The surface this nanobody covers is a patchwork of helices, strands and loops on a Rothia nucleotidyl transferase of the AbiEii/AbiGii toxin family. It mixes aromatic and aliphatic side chains with polar and charged ones.

Target sequence: MASSDRIRDLRFQQEVTRLLLEQLQKPGFVLTGSGALREHGLIDRPTEDVDLFTEMSSAQDFGPATERAVAMLRDAGYDVDINRDFPAYKALGVSRGGQRLEVDFGIDYRGHQPVRMAIGRVLAVEDAVGSKVSALYSRGYPRDFLDVDAIRRSGRFTDEDLLEAGRAQDPSLDRRAFGELLMDVRKIRYGEVAPYGVTEDEFEEIRERMIAWGKVLSG

Starting nanobody: QVQLQESGGGLVQTGGSLRLSCKASGRSFEMLIIAWSRQAPGKQREFVASIIVAIDFTYYSGSVKGRFTVSRDNAKETVYLQMNDLKPEDSAVYYCAAYLLGRYSGPGEEDIYWGRGTQVTVSS

Modelled complex:
Amino acid sequence: MASSDRIRDLRFQQEVTRLLLEQLQKPGFVLTGSGALREHGLIDRPTEDVDLFTEMSSAQDFGPATERAVAMLRDAGYDVDINRDFPAYKALGVSRGGQRLEVDFGIDYRGHQPVRMAIGRVLAVEDAVGSKVSALYSRGYPRDFLDVDAIRRSGRFTDEDLLEAGRAQDPSLDRRAFGELLMDVRKIRYGEVAPYGVTEDEFEEIRERMIAWGKVLSG
Amino acid sequence: QVQLQESGGGLVQTGGSLRLSCKASGRSFEMLIIAWSRQAPGKQREFVASIIVAIDFTYYSGSVKGRFTVSRDNAKETVYLQMNDLKPEDSAVYYCAAYLLGRYSGPGEEDIYWGRGTQVTVSS
């Protein structure tokens, strides 16, 4: 991908995100997921999706607020496809001028007050980290291993901090079960993570760190 | 993984009542959004009702609001659909589905777990 294309894609993503966060401020939506981790400086890999979630106490506002957001985007000249529409989750395909973006709306646990950043309100770092640890535990995607490794290497969280943050999001998170799951990193092929910009040597180091952590948790 | 098992379907006369159960196993019950949908022969599956388990927050389609009630029993890890004042048009296979709070970071259909369904037949 040429450097100017990546910059254009990032600007489109930020433009749409900023508009949506402003529109959705009152119903309590904030930037979550990998976007939040990136705003906190914990990951720097490219992302193609924007996650905008509100808290459980705003569940009644979710439907009307996301419907107004779709209408606002269409009025502003974006093409909007509603790809998924469930009682606490909506996924949009947003496009204009050859640029496209997936936007996910949802509801999740929120244990800390969001923080205001240049893009808008962003999930508190503790909640963003806990959500990622919980995602690694529940689904084990290759990118989740990369993200949790990056968070660990940041030095901003101890391993026990990560387990506690994940358990706040998913009370079923069991230390031994999580350790056994971390061993699944052995099943991930380099080709599955190469698009995220890691080298083969870097991924081998990540694999070794995850296996070592898995042994401590399951031993 | 979440496994779902529906029960409680059957034959009932118009104006009657049934209670469906959806037992969830495998992952923390409090993490789930559980939804009921139904599918009549020759029709698309349609939403009926749902619950955000952690906060006991329910949603209903317009066609069932006021007649159907969703509830939970956390100890049994079960969600119920109480169906009152049943009509012939309520006849369908009823499915429960589940997805985890905060788990949708992309378009993964594999993140939705479905039960096998239970038949409800409302006779005139």

Every structure and binding change here comes from a computer model of the interface, and none is measured. Numbering runs sequentially along each chain, without an antibody scheme.

At the start, the binder's CDR1 loop rests on target Q169 and D170, and CDR2 lies across target M56, A59, Q60 and P87. CDR3 stretches from target R84 and Y89 to S134 and R139. Each mutant is built on, and compared with, the best design so far, which we call the reference.

Can you explain what G102P, in CDR3, does to binding?

Result: It is predicted to impair binding. The glycine only grazes the target, whereas proline packs against target F53 and Y89, and binder R103 adds a salt bridge to target D108. These gains do not explain the loss. Proline restricts the backbone and has no amide hydrogen, so the loop may need glycine's freedom.

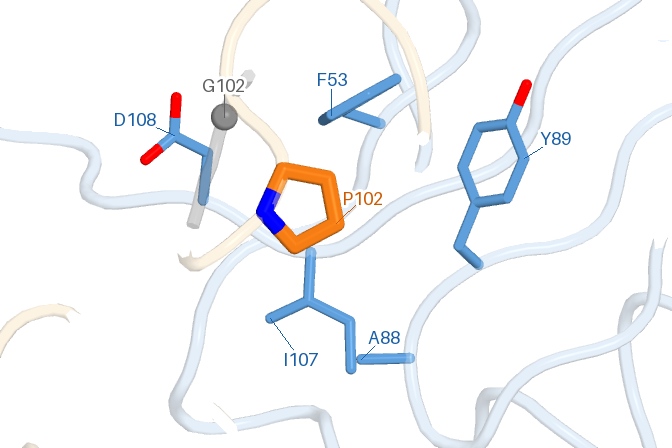
G102P near target F53, Y89 and D108, with the old side chain gray, the new one orange and target residues blue. These views use one predicted model apiece and draw its polar contacts as dashes; the text follows the consensus of the predictions, so the two can differ.

What do M31R in CDR1 and I52W in CDR2 together do to affinity?

Result: They sharply reduce predicted affinity. In the reference, binder M31 lies against target Q169 and D170, and binder I52 brushes target A59, A88 and I107. The mutant cannot be placed reliably on the target, so we have no new contacts to read and cannot assign blame.

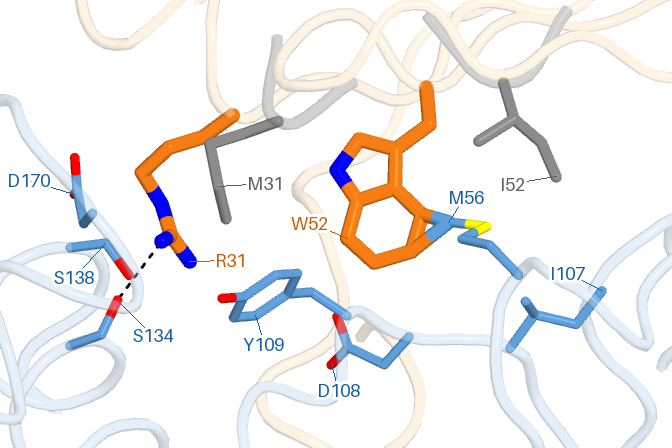
M31R and I52W, with target M56, I107, Y109 and D170.

If S105R goes into CDR3, is the complex more or less stable?

Result: About equally stable in the model, so serine stays. Its hydrogen bond to target R139 is exchanged for one to target S131, and binder R103 gains a salt bridge to target D108. The new arginine also puts positive charge near target R139, which may cancel any benefit.

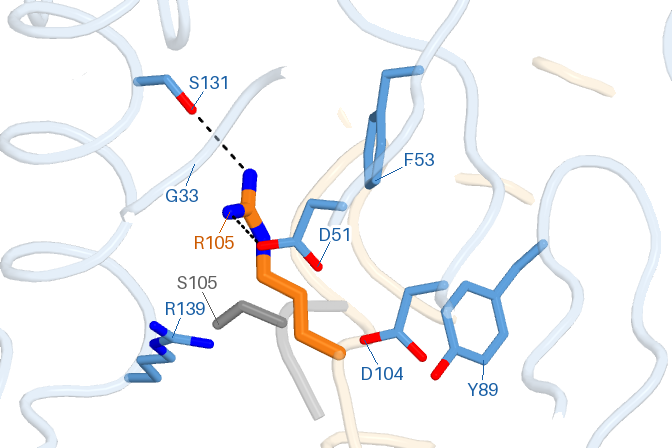
S105R, with target D51, S131 and R139.

Suppose you could order the CDR2 mutant I55L: does it bind better or worse than the reference?

Result: Worse; predicted binding drops. Both side chains rest on target M56, so the contacts offer no explanation. Isoleucine branches closer to the backbone than leucine, and that shape may suit the loop better.

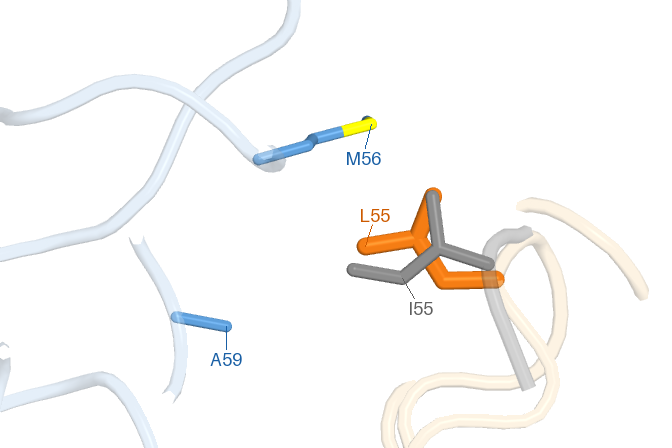
I55L beside target M56 and A59.

Would a CDR3 mutant with G108N and E109D outcompete the reference?

Result: Yes, the model suggests it would, and it becomes the reference. Binder position 108 stays at the fringe of target R84, while D109 makes a backbone hydrogen bond to that arginine. Farther away, binder R27 packs against target Y137 and bonds to its backbone, and binder L100 meets target S138. The pair may help the loops settle, though neither mutation can be credited alone.

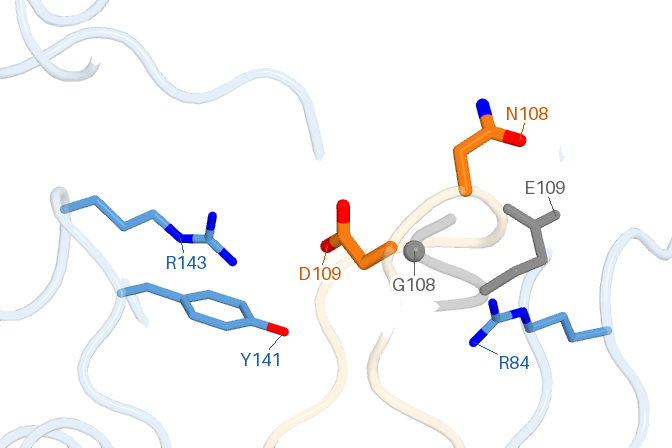
G108N and E109D near target R84, Y141 and R143, with the old binder overlaid on the new pose.

Is P107Y, next door in CDR3, an improvement?

Result: No; predicted binding is neither better nor worse, and proline stays. In the reference it contacts target N83 and E102, and its backbone bonds to target R84. Tyrosine finds no consistent partner, which suggests that these contacts are dispensable.

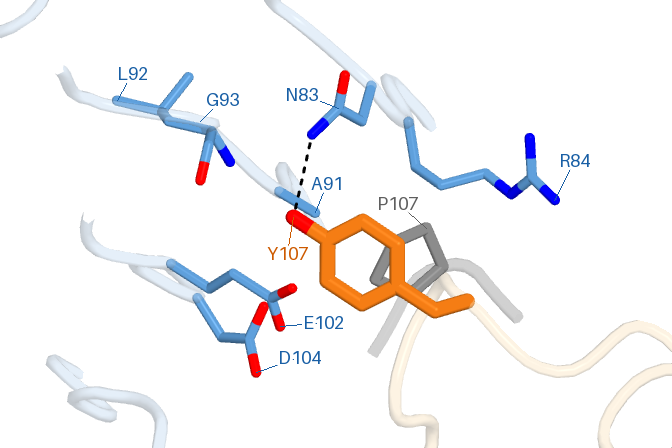
P107Y, with target N83, R84 and E102.

What do the CDR3 mutations L101V and P107G do to binding?

Result: They leave computed binding about unchanged and are not kept. The smaller valine still reaches target M56 and I107. Glycine gives up proline's packing but bonds through its backbone to target Y89 as well as R84, while binder Y59 loses its bond to the backbone of target A59. Gains and losses may balance.

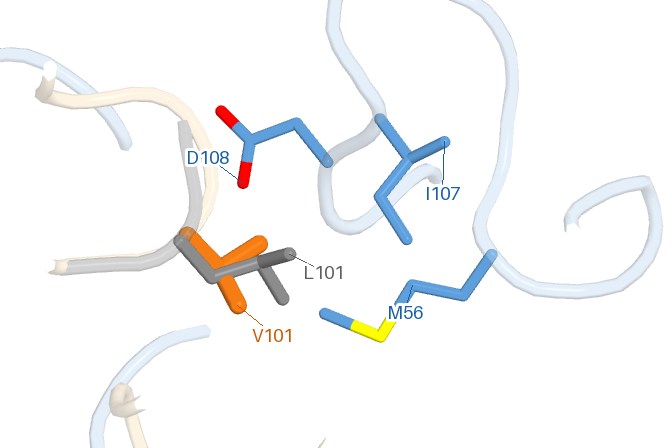
L101V, with target M56, I107 and D108.

How does affinity respond to S105Q with D109N, both in CDR3?

Result: Predicted affinity holds about level, and the reference stands. Binder S105 hydrogen-bonds to target R139 and R143, whereas glutamine bonds to target D51. The neutral N109 loses the backbone bond to target R84. This polar stretch seems to accept more than one arrangement.

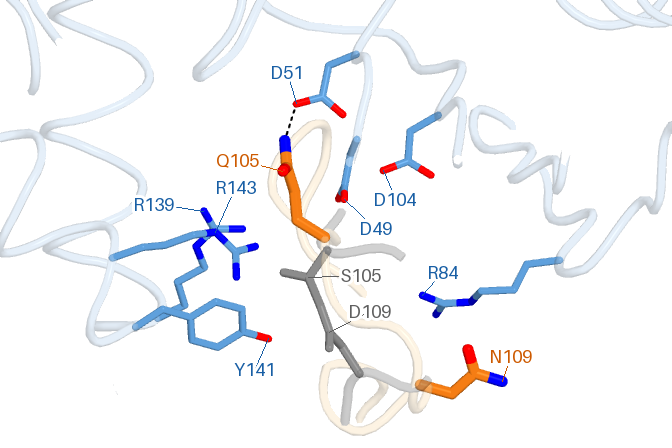
S105Q and D109N, with target D51, R84, R139 and R143.

With S50W in CDR2 and G102Y in CDR3, is the complex more or less stable?

Result: Less stable, by prediction. Tryptophan sits on target P87, as serine does. Binder G102 forms a backbone-to-backbone hydrogen bond with target I107, which tyrosine forfeits, merely skimming target D108. Binder Y104 gains packing, but CDR1 loses its links from R27 to target Y137 and from S28 to target D170. Bulk at 102 may be the cause, though two mutations leave that open.

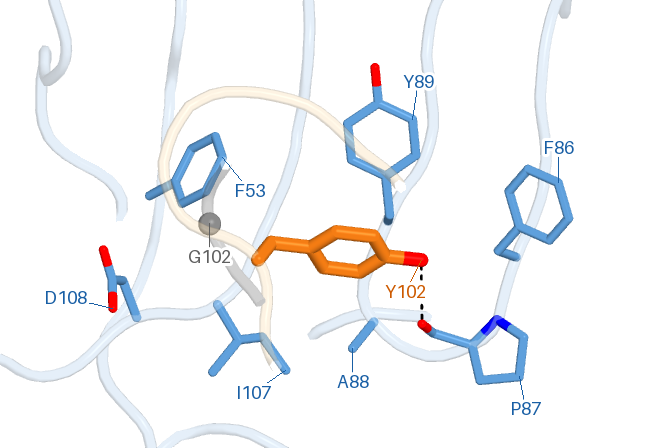
G102Y, with target F53, Y89, I107 and D108.

If you order G102Y with another CDR3 mutation, N108T, should you expect better or worse binding?

Result: Far worse; predicted binding drops steeply. Threonine, like asparagine, hardly reaches target R84. The bond to target I107 and the same CDR1 links disappear again, despite new packing by binder Y104 and P107. The repetition points toward the shared tyrosine, but the contacts do not explain why this drop is larger.

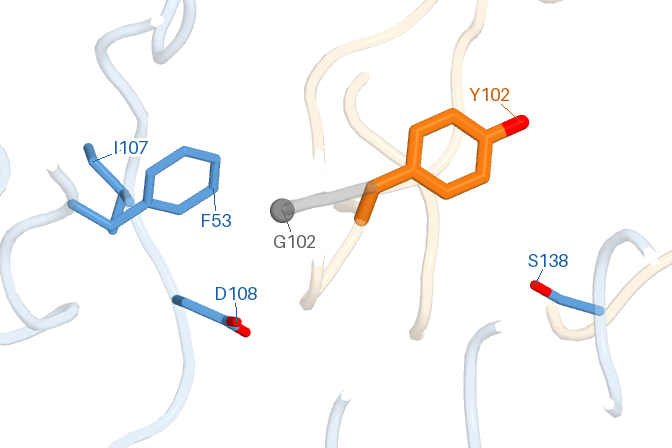
G102Y, with target F53, I107, D108 and S138.

Would a mutant with S28N in CDR1 and I52N in CDR2 outcompete the reference?

Result: No, it is expected to lose by a wide margin. It replaces a serine bonded to target D170 and an isoleucine at the edge of contact, and no dependable pose emerges. Both mutants that alter binder I52 end this way, so it may support the shape of CDR2, although neither changes it alone.

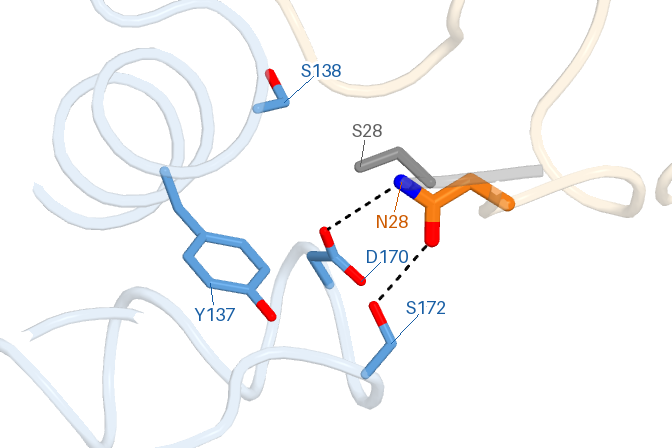
S28N, with target Y137, D170 and S172.

Does Y104Q, in CDR3, improve binding?

Result: Yes, it is a predicted improvement and becomes the reference. Tyrosine lies against target F53, Y89 and G106 and bonds to the backbone of target A88. With glutamine, the pose shifts. Its backbone bonds to target T32, G33 and D108, it packs among target D108, L123 and S131, and its side chain bonds to target Q169 and the backbone of target Y109.

The neighbours join in: the backbones of binder G102 and R103 bond to target D108, and that of G102 to target S134 too. Binder R27, Y59 and Y99 lose hydrogen bonds in exchange. A slim, flexible amide apparently fits a polar site that the aromatic ring suits less well.

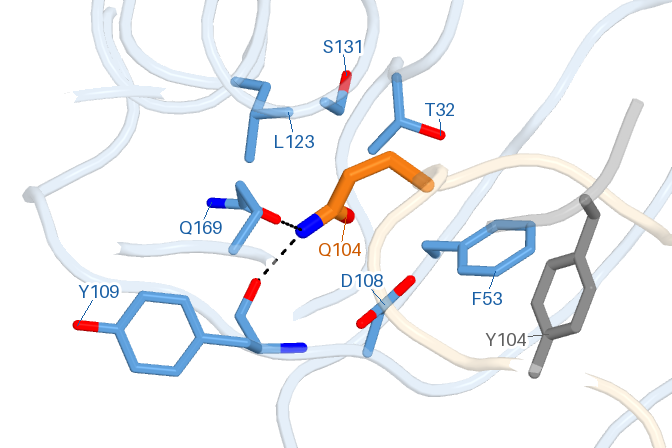
Y104Q among target T32, D108, L123, S131 and Q169, with the old binder overlaid on the new pose.

Can you say what I55R in CDR2 and G102N in CDR3 do to binding?

Result: They severely impair modelled binding. Arginine still contacts target M56 and adds target Y109. Asparagine keeps the backbone bond to target D108, loses the one to target S134 and engages target Q169, while binder Q104 loses its own bond to that residue. The asparagine may disturb the polar network, or charge may be unwelcome beside the methionine; we cannot separate the two.

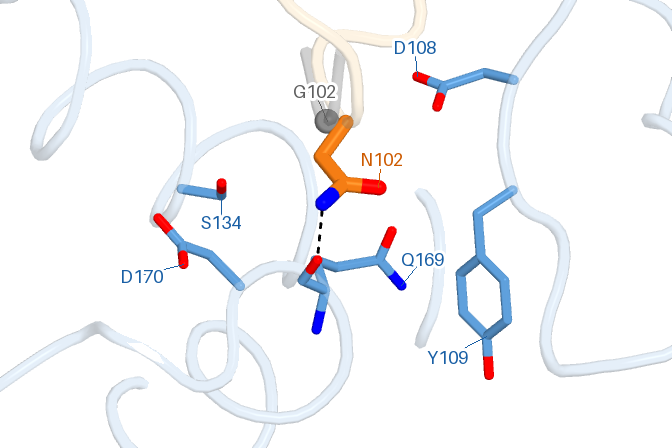
G102N, with target D108, S134 and Q169.

What happens to affinity with M31R in CDR1 and Y99R in CDR3?

Result: Predicted affinity rises, and both mutations enter the reference. Binder M31 rests on target D170 and P171; arginine lies along target Y109 and P171 and bonds to the backbones of target A168 and Q169. Binder Y99 only brushes target A88 and Y89, whereas R99 bonds to the backbone of target P87.

Arginine's long reach and hydrogen-bond donors suit exposed carbonyls, which may outweigh some packing lost by binder I52 and L101. M31R also appears in the earlier loss with I52W, casting suspicion on that tryptophan, although the reference differs.

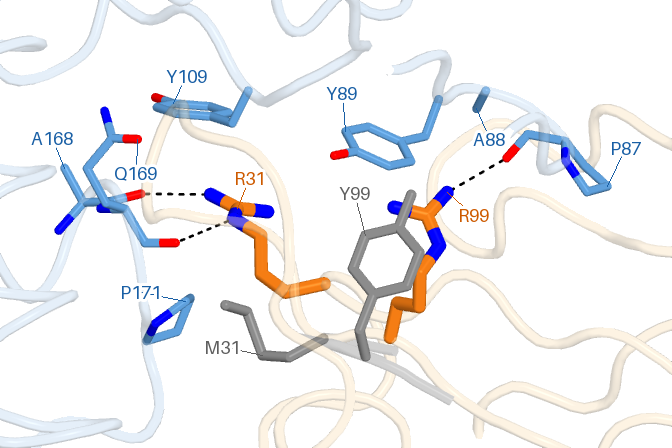
M31R and Y99R, with target P87, Y109, A168, Q169 and P171.

If S50W goes into CDR2 and R99I into CDR3, is the complex more or less stable?

Result: About equally stable, as computed, so neither is kept. Isoleucine trades the bond to target P87 for packing on target F86, and tryptophan covers target A88 as well as P87. Hydrophobic contact may compensate for the lost hydrogen bond.

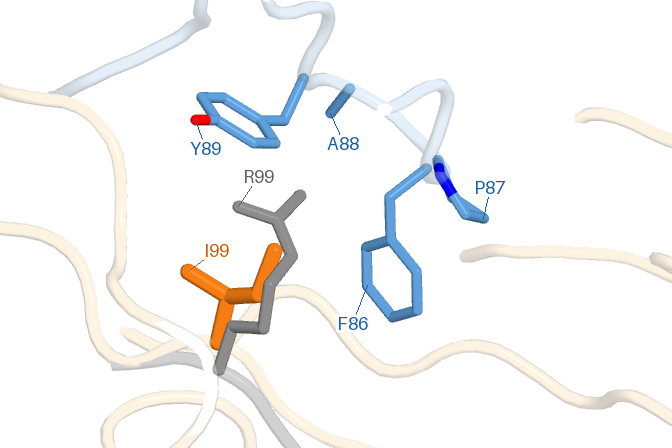
R99I, with target F86, P87, A88 and Y89.

Before ordering R31I in CDR1 with I55E in CDR2, would you expect better or worse binding?

Result: Much worse, according to the prediction. Isoleucine touches target D170 but cannot reproduce arginine's hydrogen bonds, and glutamate sets a charge against the nonpolar target M56. Binder G102 also loses its bonds to target D108 and S134. Either mutation, or both, could be responsible.

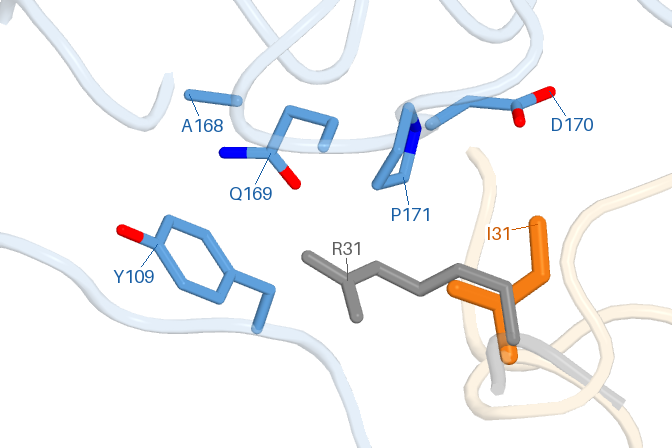
R31I, with target Y109, A168, Q169, D170 and P171.

The best design overall carries M31R, Y99R, Y104Q, G108N and E109D. It is predicted to bind far better than the start, with a confidently modelled interface.

Final nanobody: QVQLQESGGGLVQTGGSLRLSCKASGRSFERLIIAWSRQAPGKQREFVASIIVAIDFTYYSGSVKGRFTVSRDNAKETVYLQMNDLKPEDSAVYYCAARLLGRQSGPNDEDIYWGRGTQVTVSS

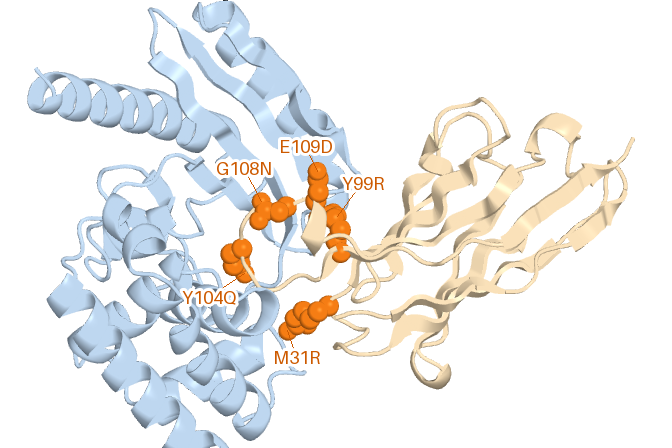
The whole final complex, with the target pale blue, the binder pale orange and side chains that differ from the start as orange spheres.

So what does this target want from a binder? The predictions favor a CDR3 that offers backbone hydrogen bonds to target T32, G33, D108 and S134, with glycine at binder position 102 and glutamine at 104. They favor arginines at binder 31 and 99, reaching the target's backbone, though isoleucine at 99 does about as well alongside W50. Binder N108 and D109, also introduced as a pair, end with a hydrogen bond to target Y141 and a salt bridge to target R84, respectively.

Around that polar centre, the predictions favor keeping hydrophobic cover: binder I55 on target M56, F57 on target A59 and Q60, and framework F47 on target P87. Binder positions 105 and 107 look tolerant, at least before the pose shifts. The changes to avoid are replacements of binder G102, I55 and, less certainly, I52, since every mutant altering one of them is predicted to bind worse, even when it gains new contacts.